# Reshaping a nanobody against a DUF2958 protein

The target was a DUF2958 domain-containing protein, possibly just one domain of it. Its site combined a largely hydrophobic stretch of β-strands with neighbouring loops, helices and acidic side chains.

Target sequence: MKLLPKKTREELPPLYSQDGKGGKQVAYVKLFTPDSNFTYWITEGGPIQDEQGKVVDFHLFALVEGFTRELGYVSLNELEEVLGPMGLPIERDLYWKPKTLAEIAPELFKDE

Starting binder, a 121-residue nanobody: QVQLVETGGGLVQPGGSLRLSCTASGFSFSLFAMNWVRQAPGKGLEWLSSIRGYRGITTYADSVKGRFTISRDNAKNTLYLQMNSLQPDDTAVYFCARARFVYPEGEYDYWGQGTQVTVSS

Co-folded model of the target and the binder:
């Protein structure tokens, strides 16, 4: 139903809390595009507030595989609006078991 | 901890060249898009160039295209900016910055201290 249910969002480590851990970061959530090649392994998440302190978004730290394999933040608001080439929304892998980024993509972190 | 340290700034005459370096530590450098940004005296921040970790795809602001070259050496965790044909209006503090988002949108979460470049006769 929801891409990232409230309970799942609350259980993610806070933004920047795994900073500096490289491949030892644990991905607790996997999102994917069912009709294209994008995968998002989520290690952190946290609410984003405007100048008045109102929560306006939720940001996620991810290893993203698609056209590139890069680390960085993504907006949950934006991910919820993405439709793939066949008009399909991003989905959450309901069978995902937490793994480190090095377990997911060992060649990306072998120099660490 | 995440650190970015710029070096290579200095005084140079108009038409001259400088190469800036930014040494990164505390994060998986090769997996982040990296940027050069400058701030001229009394001015706001101006984005200059970006380079992606994967395949090294580069983009440039029109103001520096053809004169500046961004590059990276992922084995040395180092970002470079080669600046040619420098003019007085290139005088600024030059910053190395890590892209915050997977797709660079002009937002940066970690910055270096900056290195001063002064172009004058």
């Amino acid at each position: 139903m929801k891409l990232l249910p409230k309970k799942t969002r609350e259980e993610l480590p806070p933004l920047y809390s795994q900073d500096g851990k490289g491949g030892k970061q644990v991905a607790y959530v996997k999102l994917f595009t069912p009709d294209s090649n994008f995968t998002y392994w989520i290690t952190e998440g946290g609410p984003i507030q405007d100048e008045q302190g109102k929560v306006v978004d939720f940001h996620l730290f991810a290893l993203v595989e698609g056209f590139t394999r890069e680390l960085g933040y993504v907006s949950l608001n934006e991910l919820e609006e993405v439709l793939g080439p066949m008009g399909l929304p991003i989905e959450r892998d309901l069978y995902w078991k937490p793994k480190t980024l090095a377990e997911i993509a060992p060649e990306l972190f072998k120099d660490e | 901890q995440v650190q970015l340290v710029e070096t290579g700034g200095g005084l140079v005459q108009p038409g001259g060249s400088l190469r800036l370096s930014c040494t990164a530590s505390g994060f998986s450098f090769s997996l982040f898009a990296m940027n050069w940004v400058r701030q001229a005296p009394g001015k706001g921040l101006e984005w200059l160039s970006s380079i992606r970790g994967y395949r090294g795809i580069t983009t440039y602001a029109d103001s520096v295209k053809g004169r500046f070259t961004i590059s990276r050496d992922n084995a040395k965790n180092t970002l470079y900016l080669q600046m040619n044909s420098l003019q007085p209006d290139d005088t600024a503090v030059y910053f190395c910055a890590r892209a915050r988002f997977v797709y660079p949108e002009g937002e940066y979460d970690y910055w270096g201290q900056g290195t001063q470049v002064t172009v004058s006769s």

Nothing was measured; all structures and outcomes here were computed. Numbering runs sequentially along each chain, not by an antibody scheme.

Initially, binder L31 in CDR1 paired backbones with target L71, binder R100 and V102 in CDR3 did likewise with target Y73, and binder R52 in CDR2 formed a salt bridge with target E70. Each round made substitutions in the best binder so far, called the baseline.

## Round 1: V102→A

V102→A was predicted to reduce affinity. Valine had rested against target V64, G72 and V74, whereas the alanine variant could not be placed reliably. Trimming the side chain may have removed packing that this version of the binder needed. Valine stayed.

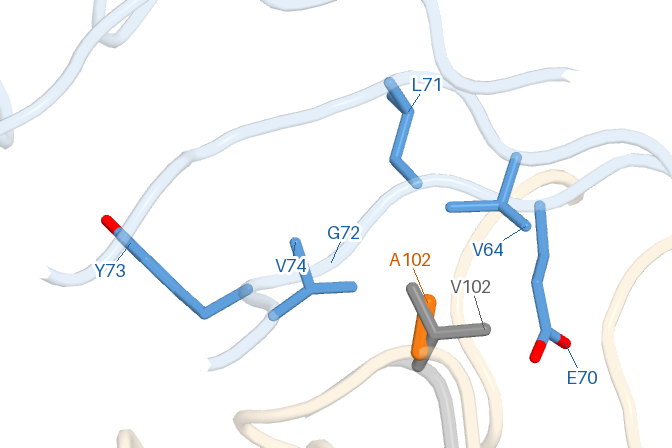
V102→A near target V64, G72 and V74, with the old side chain gray, the new one orange and target residues blue. Throughout, dashed lines are the polar contacts of just the one model drawn; the description keeps to bonds found in a majority of the models.

## Round 2: E105→R

The E105→R variant was a keeper, predicted to bind better. Glutamate had put a negative charge beside target E78, and arginine turned that likely repulsion into a salt bridge. This became the baseline.

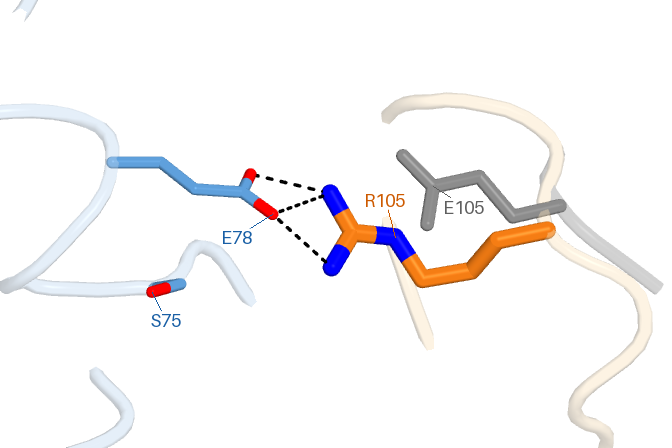
E105→R beside target S75 and E78.

## Round 3: F32→Y

In the F32→Y variant, the binder's modelled hold was weaker. The ring kept target L71 but lost F61. Binder R100 also lost its hydrogen bond to target H59, and binder D109 parted from target Y16. A hydroxyl may have suited this hydrophobic spot poorly, and phenylalanine remained.

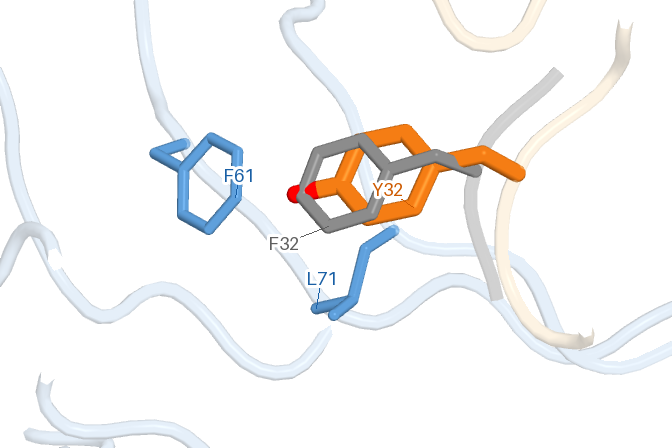
F32→Y beside target F61 and L71.

## Round 4: A33→S + R55→H + V102→A

With A33→S + R55→H + V102→A adopted, the target was expected to be held more tightly. Serine added a hydrogen bond to target E70. Histidine settled against target T68 with a backbone hydrogen bond, where arginine had only grazed the loop. Binder A102 kept the backbone pairing with target Y73 and touched V64, E70 and G72, while binder Y103 took over target V74.

That handover might explain why alanine was now tolerated, but no substitution could be credited alone. All three were carried forward.

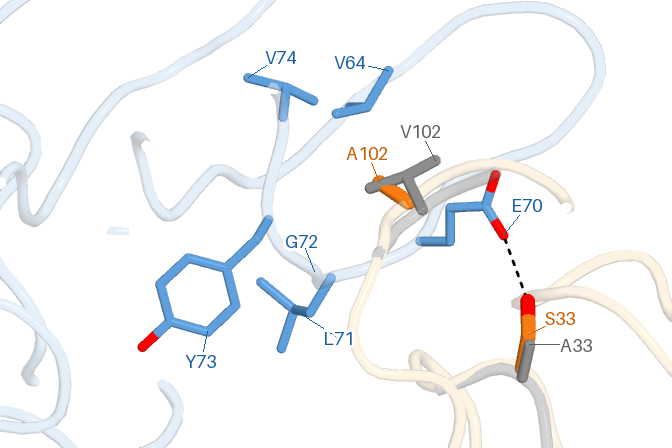
V102→A and A33→S near target V64, E70 and Y73.

## Round 5: H55→R + R100→K + F101→Y

With H55→R + R100→K + F101→Y, predicted binding fell far below the baseline. Binder position 55 lost target T68. Lysine kept the backbone pairing with target Y73 but lost arginine's packing there and its hydrogen bonds to Y16 and H59. Tyrosine preserved phenylalanine's contacts. Losing arginine's broad, flat guanidinium group plausibly hurt, though this was not isolated. The set was dropped.

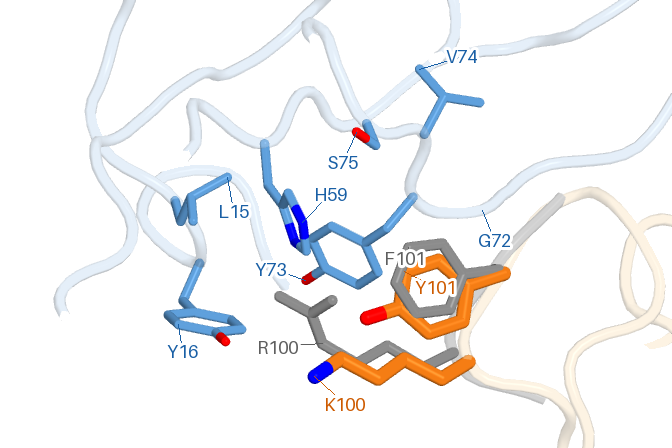
R100→K and F101→Y near target Y16, H59 and Y73.

## Round 6: S28→I

Modelled in complex, the S28→I variant seemed a weaker binder. It exchanged a hydrogen bond to target E112 for packing against G22, F109 and E112. The added bulk apparently did not repay the lost polar contact, and serine was retained.

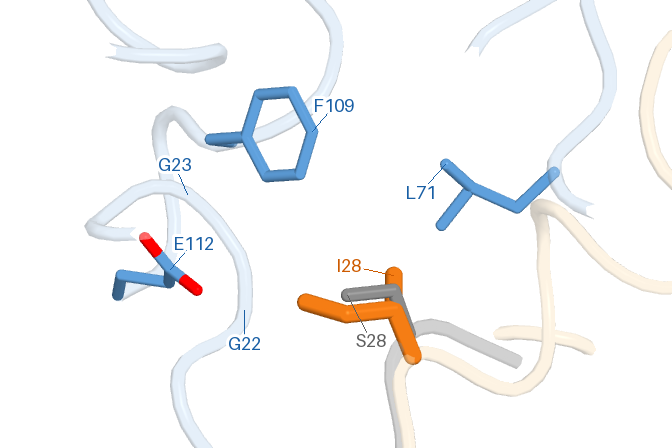
S28→I near target G22, F109 and E112.

## Round 7: A102→S

A102→S was predicted to reduce affinity sharply. Alanine had fitted against target V64, E70 and G72, but serine yielded no dependable complex. Burying a hydroxyl without a partner is costly, which may have been the problem here. Alanine stayed.

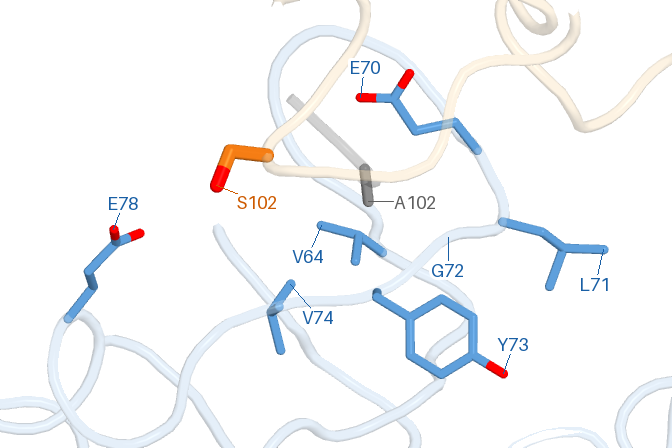
A102→S, laid onto the earlier design's pose, near target V64, E70 and G72.

## Round 8: R100→Y

The R100→Y variant was one to drop, with far worse computed binding. Arginine had hydrogen-bonded to target Y16 and H59 while lying against Y73. A rigid ring probably could not do the same, although the variant's placement was too uncertain to tell.

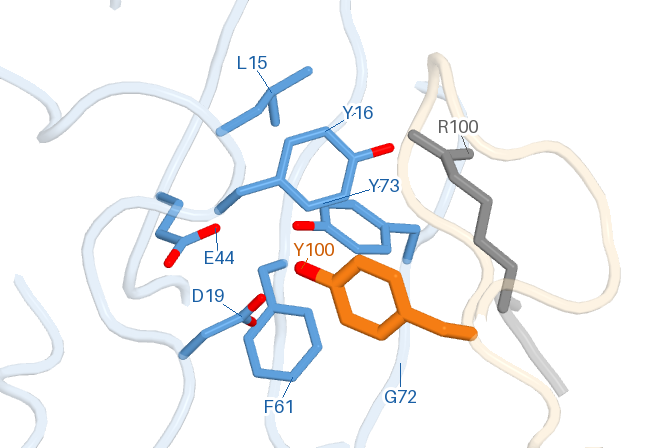
R100→Y, laid onto the earlier design's pose, near target Y16, D19 and Y73.

## Round 9: F29→I

In the F29→I variant, the predicted hold was stronger. Neither side chain touched the target consistently. Elsewhere, binder Y54 gained packing against target E107, while binder S28, S33 and Y110 lost hydrogen bonds to target E112, E70 and D19, respectively. These contacts did not readily explain the gain; CDR1 may have settled differently. The variant became the baseline.

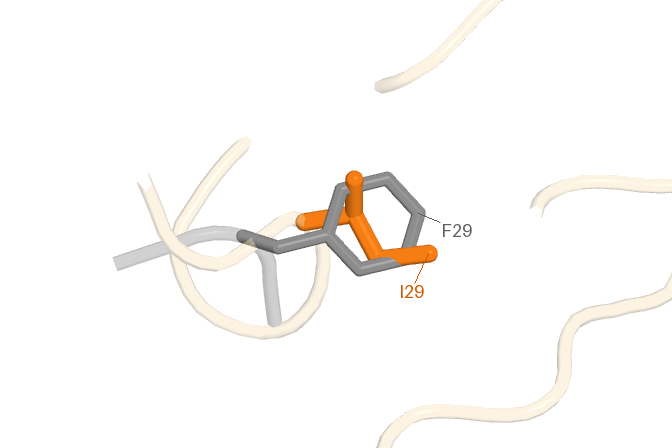
F29→I, with no target residue close enough to draw.

## Round 10: Y103→Q

Had Y103→Q been adopted, the target was expected to be held about as tightly. Tyrosine had leaned on target V74 and hydrogen-bonded to E78, whereas glutamine only brushed them, suggesting those contacts were dispensable. The baseline stood.

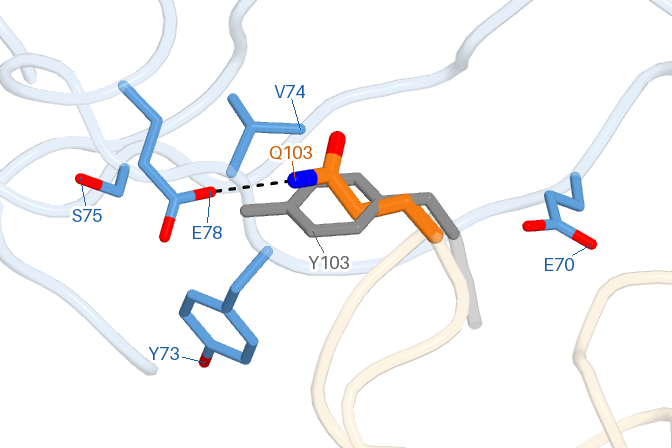
Y103→Q near target E70, V74 and E78.

## Round 11: R105→Y

With R105→Y, the binder ranked far below the baseline in predicted affinity. The salt bridge to target E78 gave way to a glancing contact. Because tyrosine is neutral, this suggested that arginine offered more than relief from repulsion. It was kept.

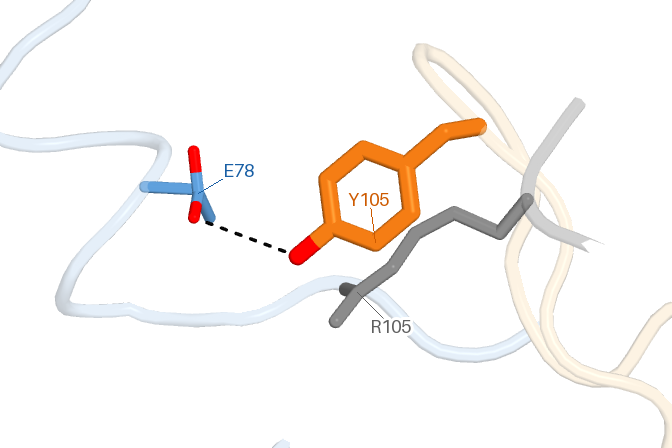
R105→Y beside target E78.

## Round 12: Y103→R

The modelled Y103→R variant seemed about as good a binder as the baseline. A salt bridge to target E78 replaced tyrosine's hydrogen bond there and its packing on V74. With binder R105 already engaging that carboxylate, another positive charge perhaps added little. Tyrosine remained.

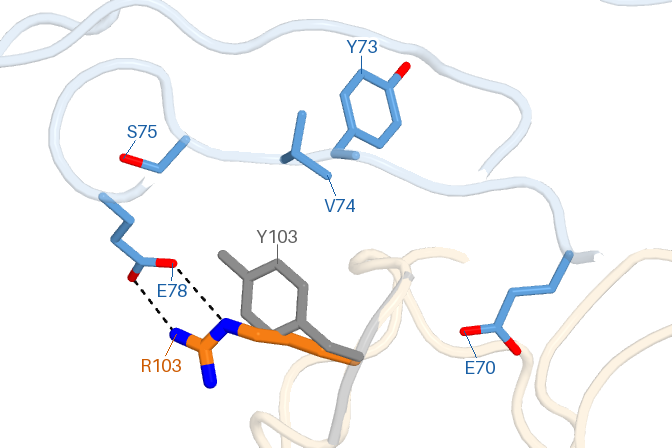
Y103→R near target V74 and E78.

## Round 13: H55→R

H55→R was predicted to be roughly affinity-neutral. This time arginine preserved the packing and backbone hydrogen bond to target T68, and also bonded to the backbone of F67. Histidine stayed, though it appeared replaceable in this baseline.

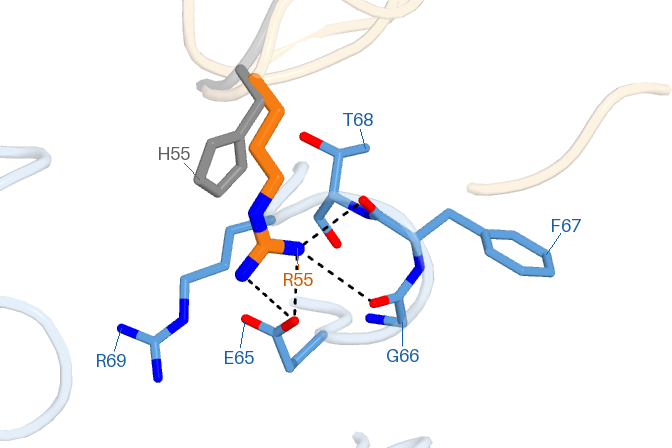
H55→R beside target F67 and T68.

## Round 14: G56→L

The G56→L variant was discarded, predicted to bind far worse. Glycine had scarcely reached target T68 and leucine made no lasting contact, so the interface offered little explanation. CDR2 may have needed a backbone conformation that glycine adopts more easily.

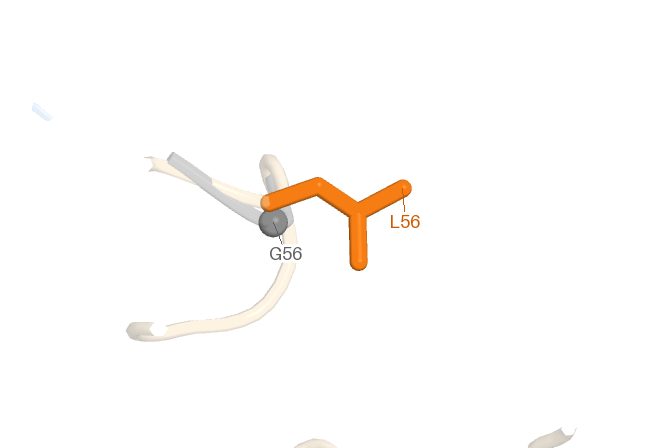
G56→L, with no target residue near enough to show.

## Round 15: F32→G + I57→R + R105→P

In the F32→G + I57→R + R105→P variant, the computed hold was far weaker, and no trustworthy arrangement emerged. The substitutions removed the ring against target F61 and L71, the hydrophobic side chain against F67 and T68, and the charge partner of E78. Their individual costs could not be separated, and none was kept.

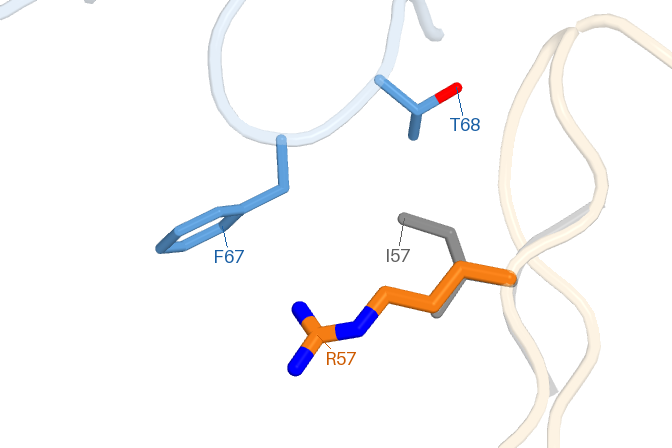
I57→R beside target F67 and T68.

## Round 16: Y54→F

With Y54→F in place, the target was predicted to be held about equally tightly. Backbone hydrogen bonds to target T68 and R69 survived, as did packing against E107 and L108. The hydroxyl therefore seemed unnecessary, but the baseline was unchanged.

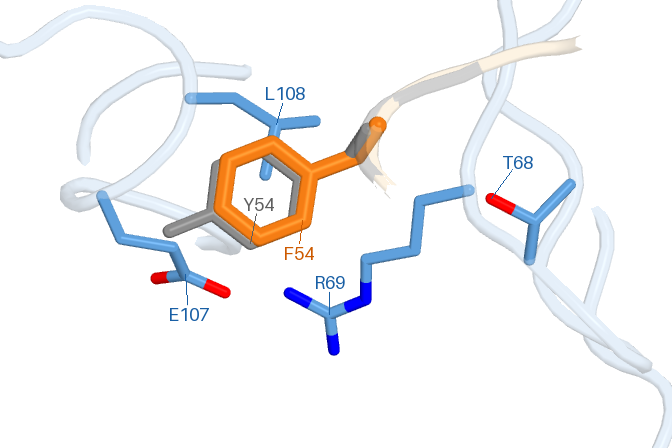
Y54→F near target T68, R69, E107 and L108.

## Round 17: R52→E + H55→R + Y103→T

With R52→E + H55→R + Y103→T, expected binding ranked far below the baseline, and the binder had no reliable placement. Charge reversal was the leading suspect, since binder R52 had paired with target E70, whereas H55→R alone and other substitutions at binder position 103 had been tolerated. That remained an inference, and the set was rejected.

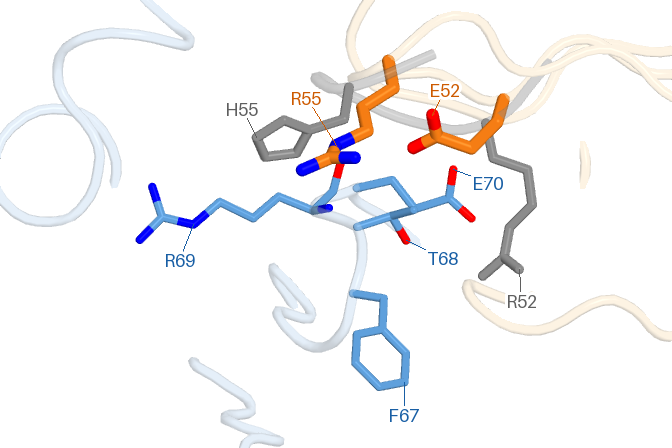
H55→R and R52→E near target F67, T68 and E70.

## The best design and what the target wanted

The best design came from round 9 and carried F29→I + A33→S + R55→H + V102→A + E105→R. Its interface was confidently modelled, and its predicted binding was far better than at the start.

Final sequence: QVQLVETGGGLVQPGGSLRLSCTASGFSISLFSMNWVRQAPGKGLEWLSSIRGYHGITTYADSVKGRFTISRDNAKNTLYLQMNSLQPDDTAVYFCARARFAYPRGEYDYWGQGTQVTVSS

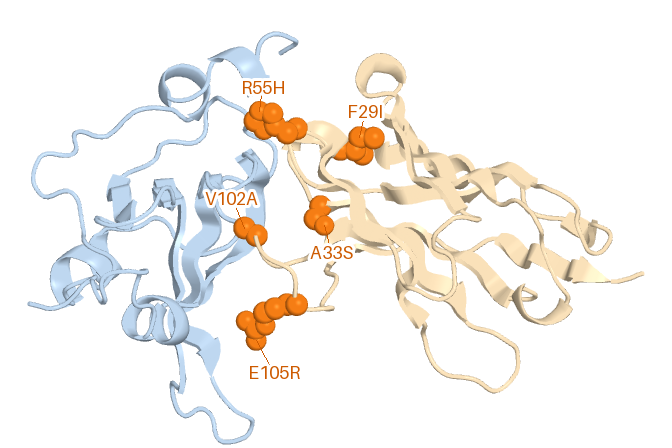
The final complex, with the target pale blue, the binder pale orange and side chains that differ from the start as orange spheres.

The predictions favored backbone pairing with the target's strands, supported by hydrophobic packing: binder L31 and F32 against target L71, an aromatic ring at binder position 54 against target E107 and L108, and binder F101 against target Y73. Binder position 102 suited a compact nonpolar residue, though alanine succeeded only alongside other substitutions.

They also favored arginine at binder positions 105, 100 and probably 52, facing target E78, H59 and E70, respectively. Isoleucine at binder position 29 and glycine at 56 seemed to help indirectly, while 55 and 103 allowed some variety. On the binder, the predictions argued against acidic residues facing the target's glutamates, added hydroxyls at 32 or 102, tyrosine at 100 or 105, and bulky hydrophobic side chains at 28 or 56.